# Tuning a minibinder against ribosomal subunit interface protein

The target is ribosomal subunit interface protein from Hyphomicrobiales.

Target sequence: MNLENMDSVITIESASVDLGEAFRSHAQQGITRAASKYFGRLNAASVHVSREGILFRCTVNMQMGALKTMSAEAQDKDCYVAFKSAMDKVEKQLRRAKRELREDKATRIDKDATLRDGLGSSSPV

Starting binder sequence: DRLISKVQFGLLSLKTGRIYYANVYVYEDDGEIDGSIDAFNDDNEKIIPEIADIDLVLEEAKERLKVFSKKELDTILEDIREQILDDIKNQ

In silico complex, binder last:
Amino acid sequence: MNLENMDSVITIESASVDLGEAFRSHAQQGITRAASKYFGRLNAASVHVSREGILFRCTVNMQMGALKTMSAEAQDKDCYVAFKSAMDKVEKQLRRAKRELREDKATRIDKDATLRDGLGSSSPV
Amino acid sequence: DRLISKVQFGLLSLKTGRIYYANVYVYEDDGEIDGSIDAFNDDNEKIIPEIADIDLVLEEAKERLKVFSKKELDTILEDIREQILDDIKNQ
């Protein structure tokens, strides 16, 4: 898949606010960079921005390859900050998915060593 | 990215009363860190922590990861909380 054609699968929408071309370009670049960094096969993405009082709410959705849709949202008085926050959360989901595919985590539990250290929160709950 | 810390601990579930185990991982990529968690029952099968246990998981992770700064810990713990909640929602 040619990453230069990702603009056709990225939708940037707003409600009751004019985002401007600078923000739209910023959001497209952020999604494209994340898609290229982690998997490179973006099937669909959306950025939805709405105004809620003095705050912008930004929701980012990304569907990559055979993975489920990754989704996150954030609010801020600055729409760029709201987008960055939501995008950061989606990128954490993408990093986690990539690690799971690499299987580079230790999966073995040493129960004897863990129990010698004591169970967490042994205090009353 | 690269693994910079891994801690392993056991917990007694508030909902089930059974012991389960957790691996918490801290990764670093381009100067940013994130946390993630895998949890396992006594049969070493992957499980999702109970929503009632989230605060217990976070408190134990915080205790085991004191080497990190307050800001780093806050990031790690929020990542773990959001992961568990996402996993519960999507099961």

Nothing here is measured in a lab: a model predicts each structure, and its rating of the interface decides each outcome.

## 1. What do p.Phe40Ala and p.Glu60Met do to the binder?

Prediction: Affinity is expected to be about the same, so the starting design remains the parent.

On the binder's third strand, Phe40 rests against target Ile109, whereas the small alanine only grazes Thr107 and Ile109. In the first helix, Met60 lies against target Gly120 as glutamate did. New contacts with target Gly120 and Ser122 may offset the missing ring.

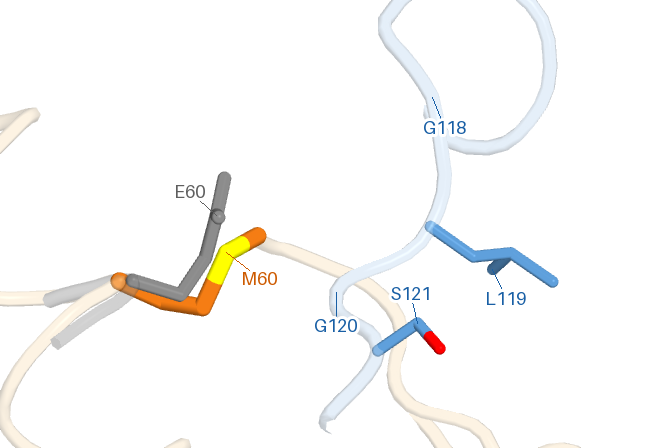
The p.Glu60Met change near target Gly118 to Ser121, with the old side chain gray, the new one orange and target residues blue. Here and below, any dashes link polar atoms that lie close in one sampled model; only those that persist from model to model count as bonds in the text.

## 2. How does the binder respond to p.Gln8Arg and p.Asp42Lys?

Prediction: Computed affinity hardly moves, and the parent stays.

Binder Gln8 touches target Ile109 and hydrogen-bonds to the Arg108 backbone; arginine instead forms a salt bridge with target Asp110. Reversing the charge at loop position 42 removes a salt bridge and a backbone hydrogen bond to target Lys111. The pose shifts, and one charge pair may compensate for the other.

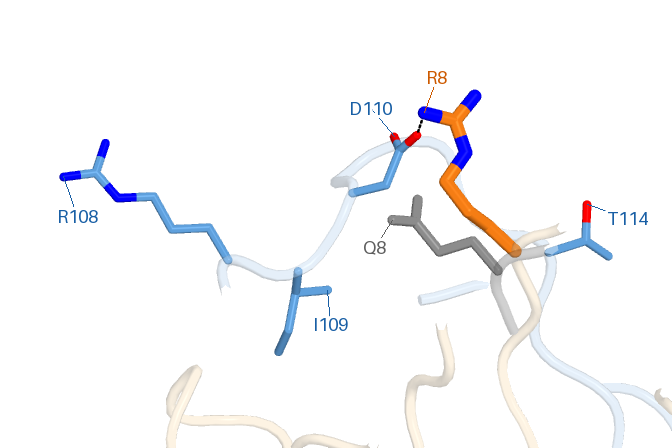
The p.Gln8Arg change beside target Arg108, Ile109, Asp110 and Thr114.

## 3. What follows from p.Glu59Ser and p.Glu63Lys?

Prediction: This candidate is expected to be a stronger binder and becomes the parent.

Both positions lie in the binder's first helix, and neither keeps a steady contact with the target before or after. The contacts therefore leave this gain unexplained.

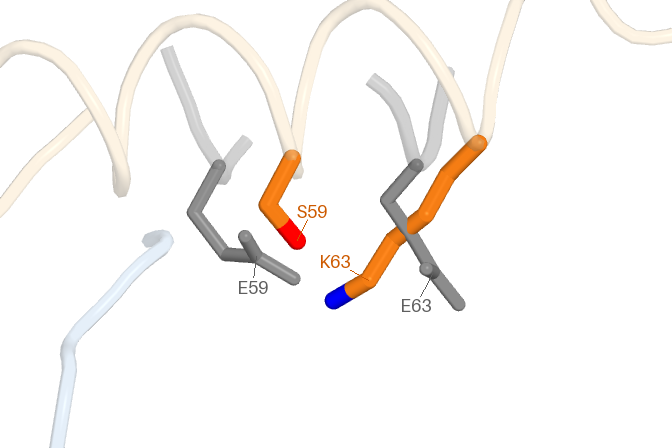
The p.Glu59Ser and p.Glu63Lys changes, with no target residue near enough to draw.

## 4. What happens with p.Ser36Glu and p.Asp86Phe?

Prediction: Predicted affinity is much higher, and both changes carry forward.

On the binder's third strand, Glu36 keeps serine's contact with target Arg96 and adds salt bridges to Arg99 and Lys105, despite the target's negative Glu100 nearby. In the binder's second helix, Asp86 only skims target Ser71 and Gln93, while phenylalanine settles against Lys68, Met70 and Gln93. Binder Ile33 and Asp34 also gain bonds to target Lys92.

An acid plausibly suits the basic patch, and a ring suits methionine and the hydrocarbon part of lysine. Since the changes arrive together, neither can take sole credit.

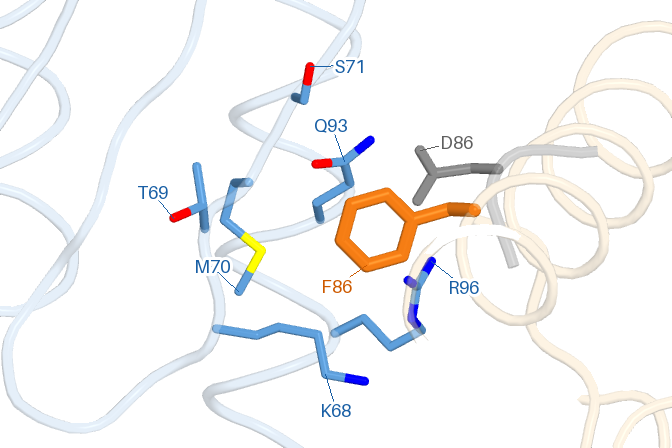
The p.Asp86Phe change among target Lys68, Met70, Ser71 and Gln93.

## 5. Where do p.Glu32Asp and p.Glu36Asp lead?

Prediction: Modelled affinity is essentially unchanged, and the parent is kept.

Both third-strand acids become one carbon shorter. Binder residue 32 still only brushes target Arg95. Asp36 preserves the salt bridges to target Arg99 and Lys105 and adds one to Arg96, suggesting that charge matters more than length here.

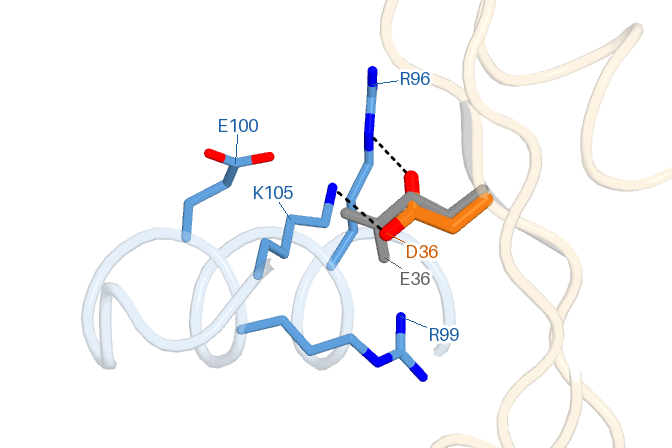
The p.Glu36Asp change with target Arg96, Arg99, Glu100 and Lys105.

## 6. What is the effect of p.Leu14Thr and p.Glu36Tyr?

Prediction: The candidate is expected to be a much weaker binder and is set aside.

In a binder loop, Thr14 replaces leucine's packing against target Ser122 with hydrogen bonds. Tyr36 still meets target Arg96 and hydrogen-bonds to Glu100, but its neutral ring cannot keep the salt bridges to Arg99 and Lys105. Losing these is a plausible cause, though the loop change may contribute.

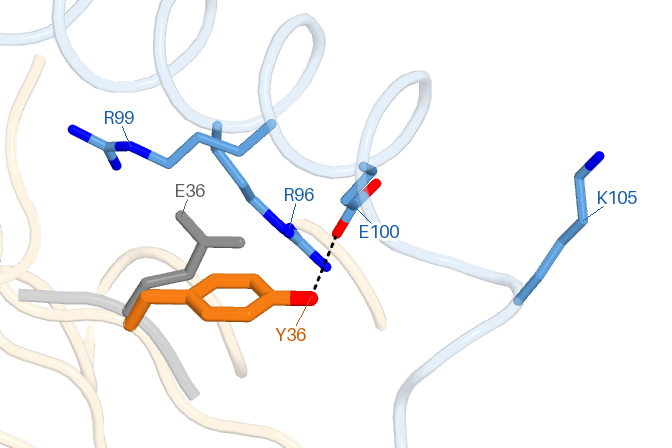
The p.Glu36Tyr change facing target Arg96, Arg99, Glu100 and Lys105.

## 7. How do p.Leu12Ile and p.Glu82Asp fare?

Prediction: Predicted affinity is higher, making this candidate the parent.

On the binder's first strand, Ile12 retains the backbone hydrogen bond with target Gly120 and adds hydrophobic contact with Leu119. In the second helix, shortening Glu82 gives up a salt bridge, leaving only a glancing contact with target Lys89. The new packing may outweigh that loss, but the changes are not tested separately.

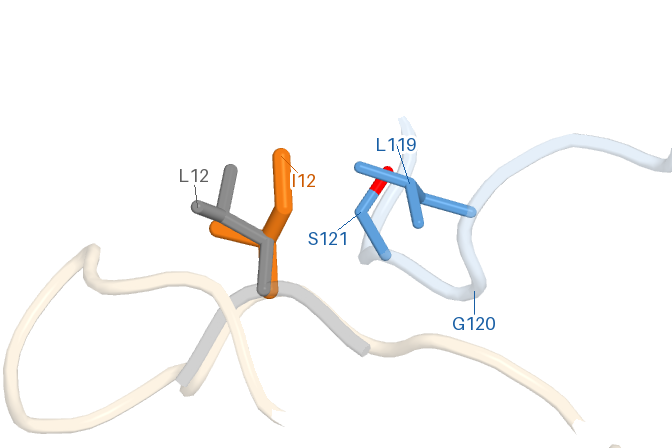
The p.Leu12Ile change alongside target Leu119, Gly120 and Ser121.

## 8. What comes of p.Asp34Tyr and p.Arg64Asn?

Prediction: A much weaker binder is expected, so the parent stands.

Asp34, on the binder's third strand, pairs with target Lys92, Arg95 and Arg99. Tyrosine still reaches them through packing or hydrogen bonding, but offers no countercharge. In the first helix, Asn64 loses arginine's salt bridge to target Asp117 and scarcely reaches Ser121. The pose shifts, perhaps because these charge pairs help hold it in place.

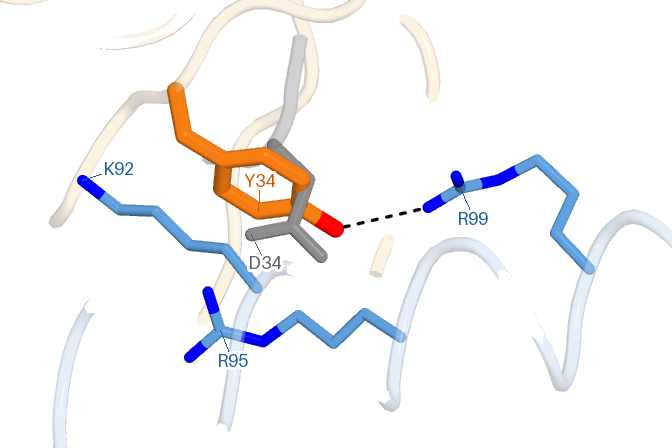
The p.Asp34Tyr change near target Lys92, Arg95 and Arg99.

## 9. What do p.Asp79Trp and p.Gln83Trp bring?

Prediction: Predicted affinity is far lower, and neither change is kept.

Both sit in the binder's second helix. Trp79 leans on target Lys92 and Arg95 but lacks aspartate's salt bridge to Lys92. Trp83 keeps glutamine's contact with target Arg96 and also reaches Lys92. Meanwhile, binder Ile33 and Asp34 lose their bonds to that lysine. Bulky rings seem a poor substitute for its polar partners.

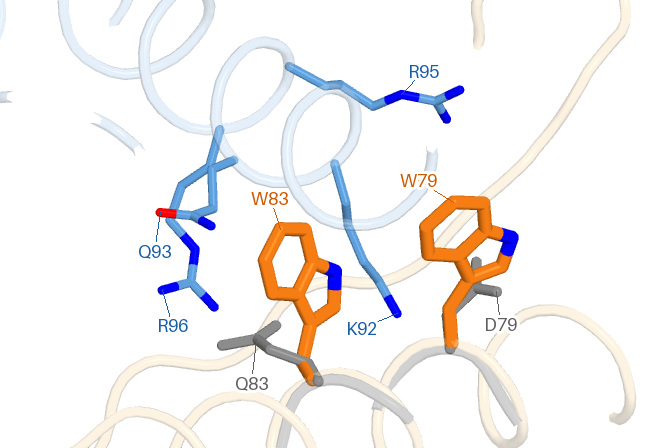
The p.Asp79Trp and p.Gln83Trp changes by target Lys92, Gln93, Arg95 and Arg96, with the old binder laid onto the new pose.

## 10. How does p.Ile47Gln with p.Asp79Glu compare?

Prediction: This candidate is expected to bind much more weakly than the parent and is dropped.

Binder loop residue 47 has no lasting target contact in either form, and Glu79 keeps aspartate's packing and salt bridge with target Lys92. These local contacts do not explain the drop. Farther away, binder Ile12 and Ile19 lose touch with target Leu119, which may point to an indirect effect.

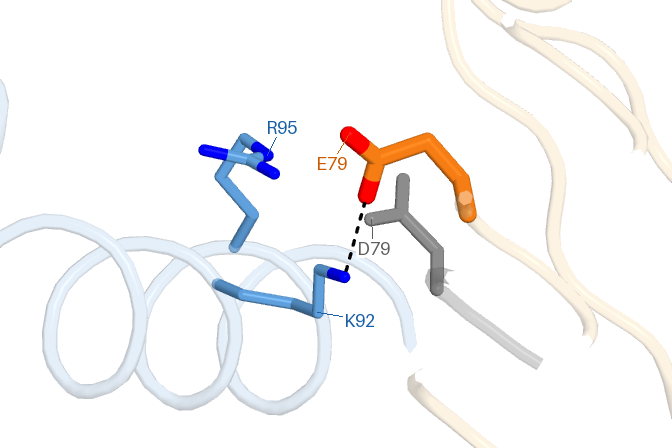
The p.Asp79Glu change next to target Lys92 and Arg95.

## 11. What results from p.Ile19Gly and p.Tyr27Asp?

Prediction: Computed affinity is much lower, leaving the parent in place.

On the parent's second strand, Ile19 contacts target Leu119 and Tyr27 lies against target Arg99. The candidate cannot be placed reliably on the target, so its contacts are unknown. Both changes remove packing surface, and flexible glycine may also destabilize the strand.

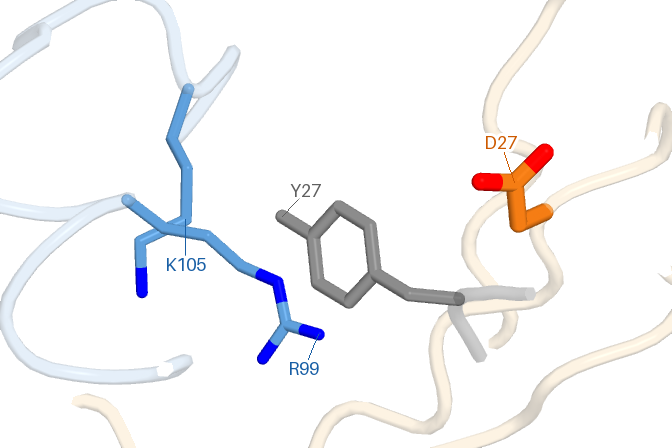
The p.Tyr27Asp change near target Arg99 and Lys105, with the candidate laid onto the parent's pose.

## 12. What if p.Glu32Asp is paired with p.Gln83Trp?

Prediction: Predicted affinity is lower, and the parent is retained.

Binder Asp32 turns a faint contact with target Arg95 into a salt bridge. Trp83 spreads beyond target Arg96 to Lys92 and Gln93, while nearby binder Phe86 loses contact with target Lys68 and Met70. Since p.Glu32Asp is tolerated in candidate 5, crowding by tryptophan seems the likelier cause.

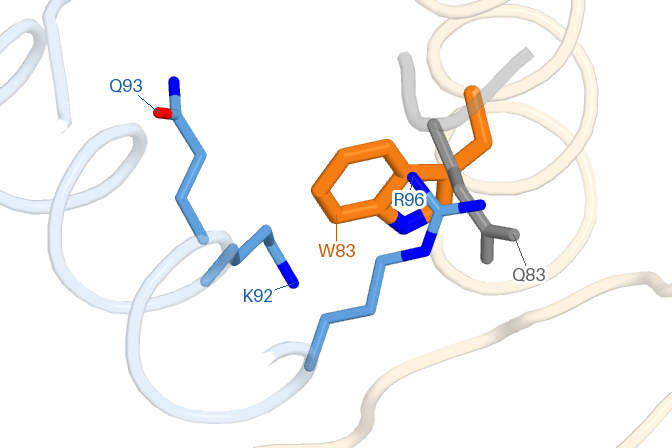
The p.Gln83Trp change beside target Lys92, Gln93 and Arg96.

## 13. How do p.Asn23Gly and p.Phe86Asp play out?

Prediction: The pair is expected to give a far weaker binder and is not adopted.

Glycine removes the hydrogen bond from Asn23, on the binder's second strand, to the target's Thr107 backbone. Returning binder position 86 to aspartate erases its packing with target Lys68, Met70 and Gln93, and the pose shifts. This fits a useful role for the ring, although either loss could matter.

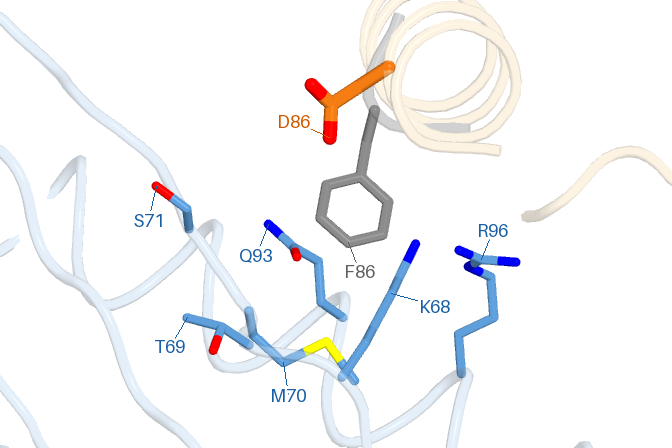
The p.Phe86Asp change among target Lys68, Met70, Ser71 and Gln93.

## 14. What is the outcome of p.Asp42Glu and p.Thr75Ile?

Prediction: Expected affinity is about level with that of the parent, which stays.

Binder Glu42 keeps the backbone hydrogen bond to target Lys111 but loses the salt bridge. As in candidate 2, that bridge appears dispensable. Position 75, in the binder's second helix, only grazes target Lys92 with either side chain.

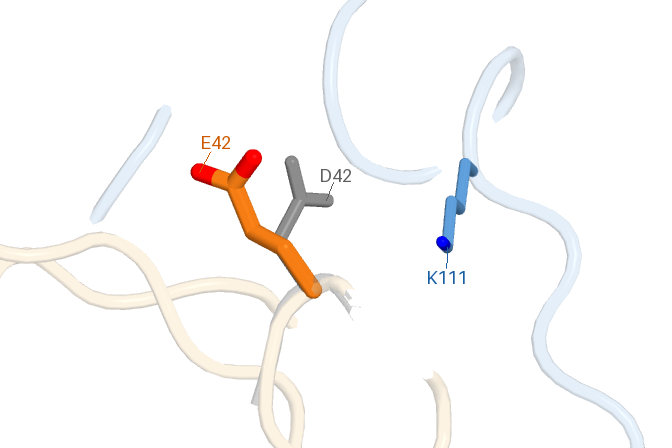
The p.Asp42Glu change next to target Lys111.

## 15. Where do p.Asp29His and p.Glu36Phe take the binder?

Prediction: Modelled affinity is lower, so neither change carries forward.

On the binder's second strand, His29 rests against target Arg95, which aspartate hardly reaches. Phe36 lies against target Arg96 and Arg99 but forfeits the salt bridges to Arg99 and Lys105. Together with candidates 5 and 6, this suggests that position 36 is better served by an acid than a ring.

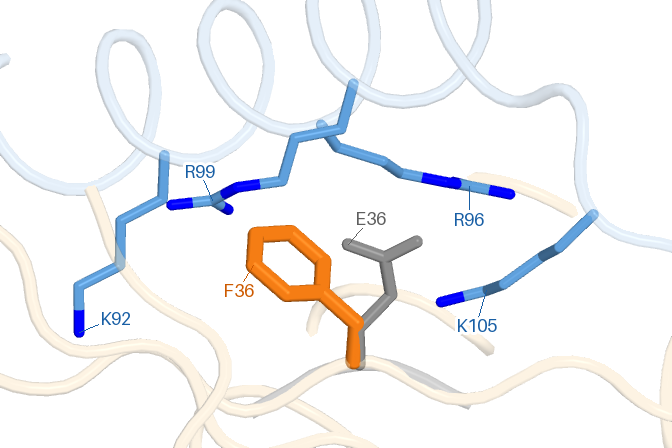
The p.Glu36Phe change with target Lys92, Arg96, Arg99 and Lys105.

## 16. What do p.Asn23Leu and p.Tyr27Glu do?

Prediction: The candidate is expected to be a weaker binder, and the parent stands.

Binder Leu23 touches target Thr107 and Ile109, but its side chain cannot make asparagine's hydrogen bond to the Thr107 backbone. Glu27 meets target Arg99 as tyrosine did. Binder Lys6 and Gln8 also lose hydrogen bonds to the target backbone at Ala106 and Arg108, which hydrophobic packing may be unable to replace.

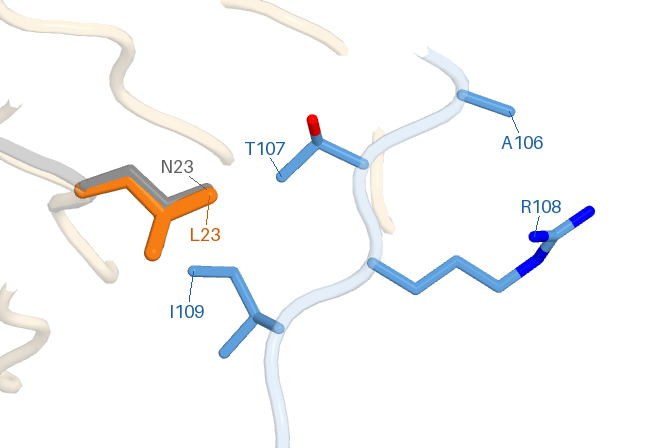
The p.Asn23Leu change along target Ala106 to Ile109.

## What this target wants from a binder

The best design overall is candidate 7, with predicted affinity far above that of the start and a confidently modelled interface. It carries p.Leu12Ile, p.Ser36Glu, p.Glu59Ser, p.Glu63Lys, p.Glu82Asp and p.Asp86Phe.

Final binder sequence: DRLISKVQFGLISLKTGRIYYANVYVYEDDGEIDGEIDAFNDDNEKIIPEIADIDLVLSEAKKRLKVFSKKELDTILEDIRDQILFDIKNQ

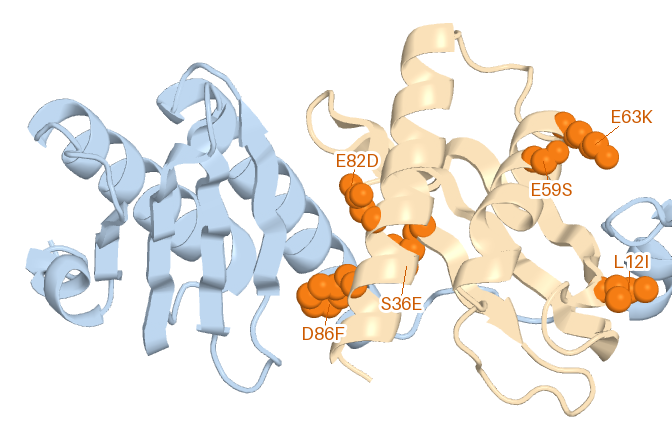
The whole final complex, with the target pale blue, the binder pale orange and side chains that differ from the start as orange spheres.

Every candidate combines two changes, so individual preferences are inferences. The predictions favor acids facing the target's basic Lys92, Arg95, Arg96, Arg99 and Lys105: aspartate at binder positions 34 and 79, and glutamate or aspartate at 36.

They also favor hydrophobic contacts at two sites, with binder Phe86 against target Lys68, Met70 and Gln93, and binder Ile12 and Ile19 against target Leu119. Along the target loop from Ala106 to Asp110, they favor side chains that hydrogen-bond to the backbone, supplied by binder Lys6, Gln8, Asn23 and Tyr25. Binder Ser59 and Lys63 are favored as a pair, without an evident contact to explain why.

The predictions argue against aromatic rings at binder positions 34 and 36, tryptophan at 79 and 83, glycine at 19 and 23, and acids in place of Tyr27 or Phe86. Overall, they favor keeping the acids on the basic patch and the hydrogen bonds to the target backbone, and adding packing where it disturbs neither.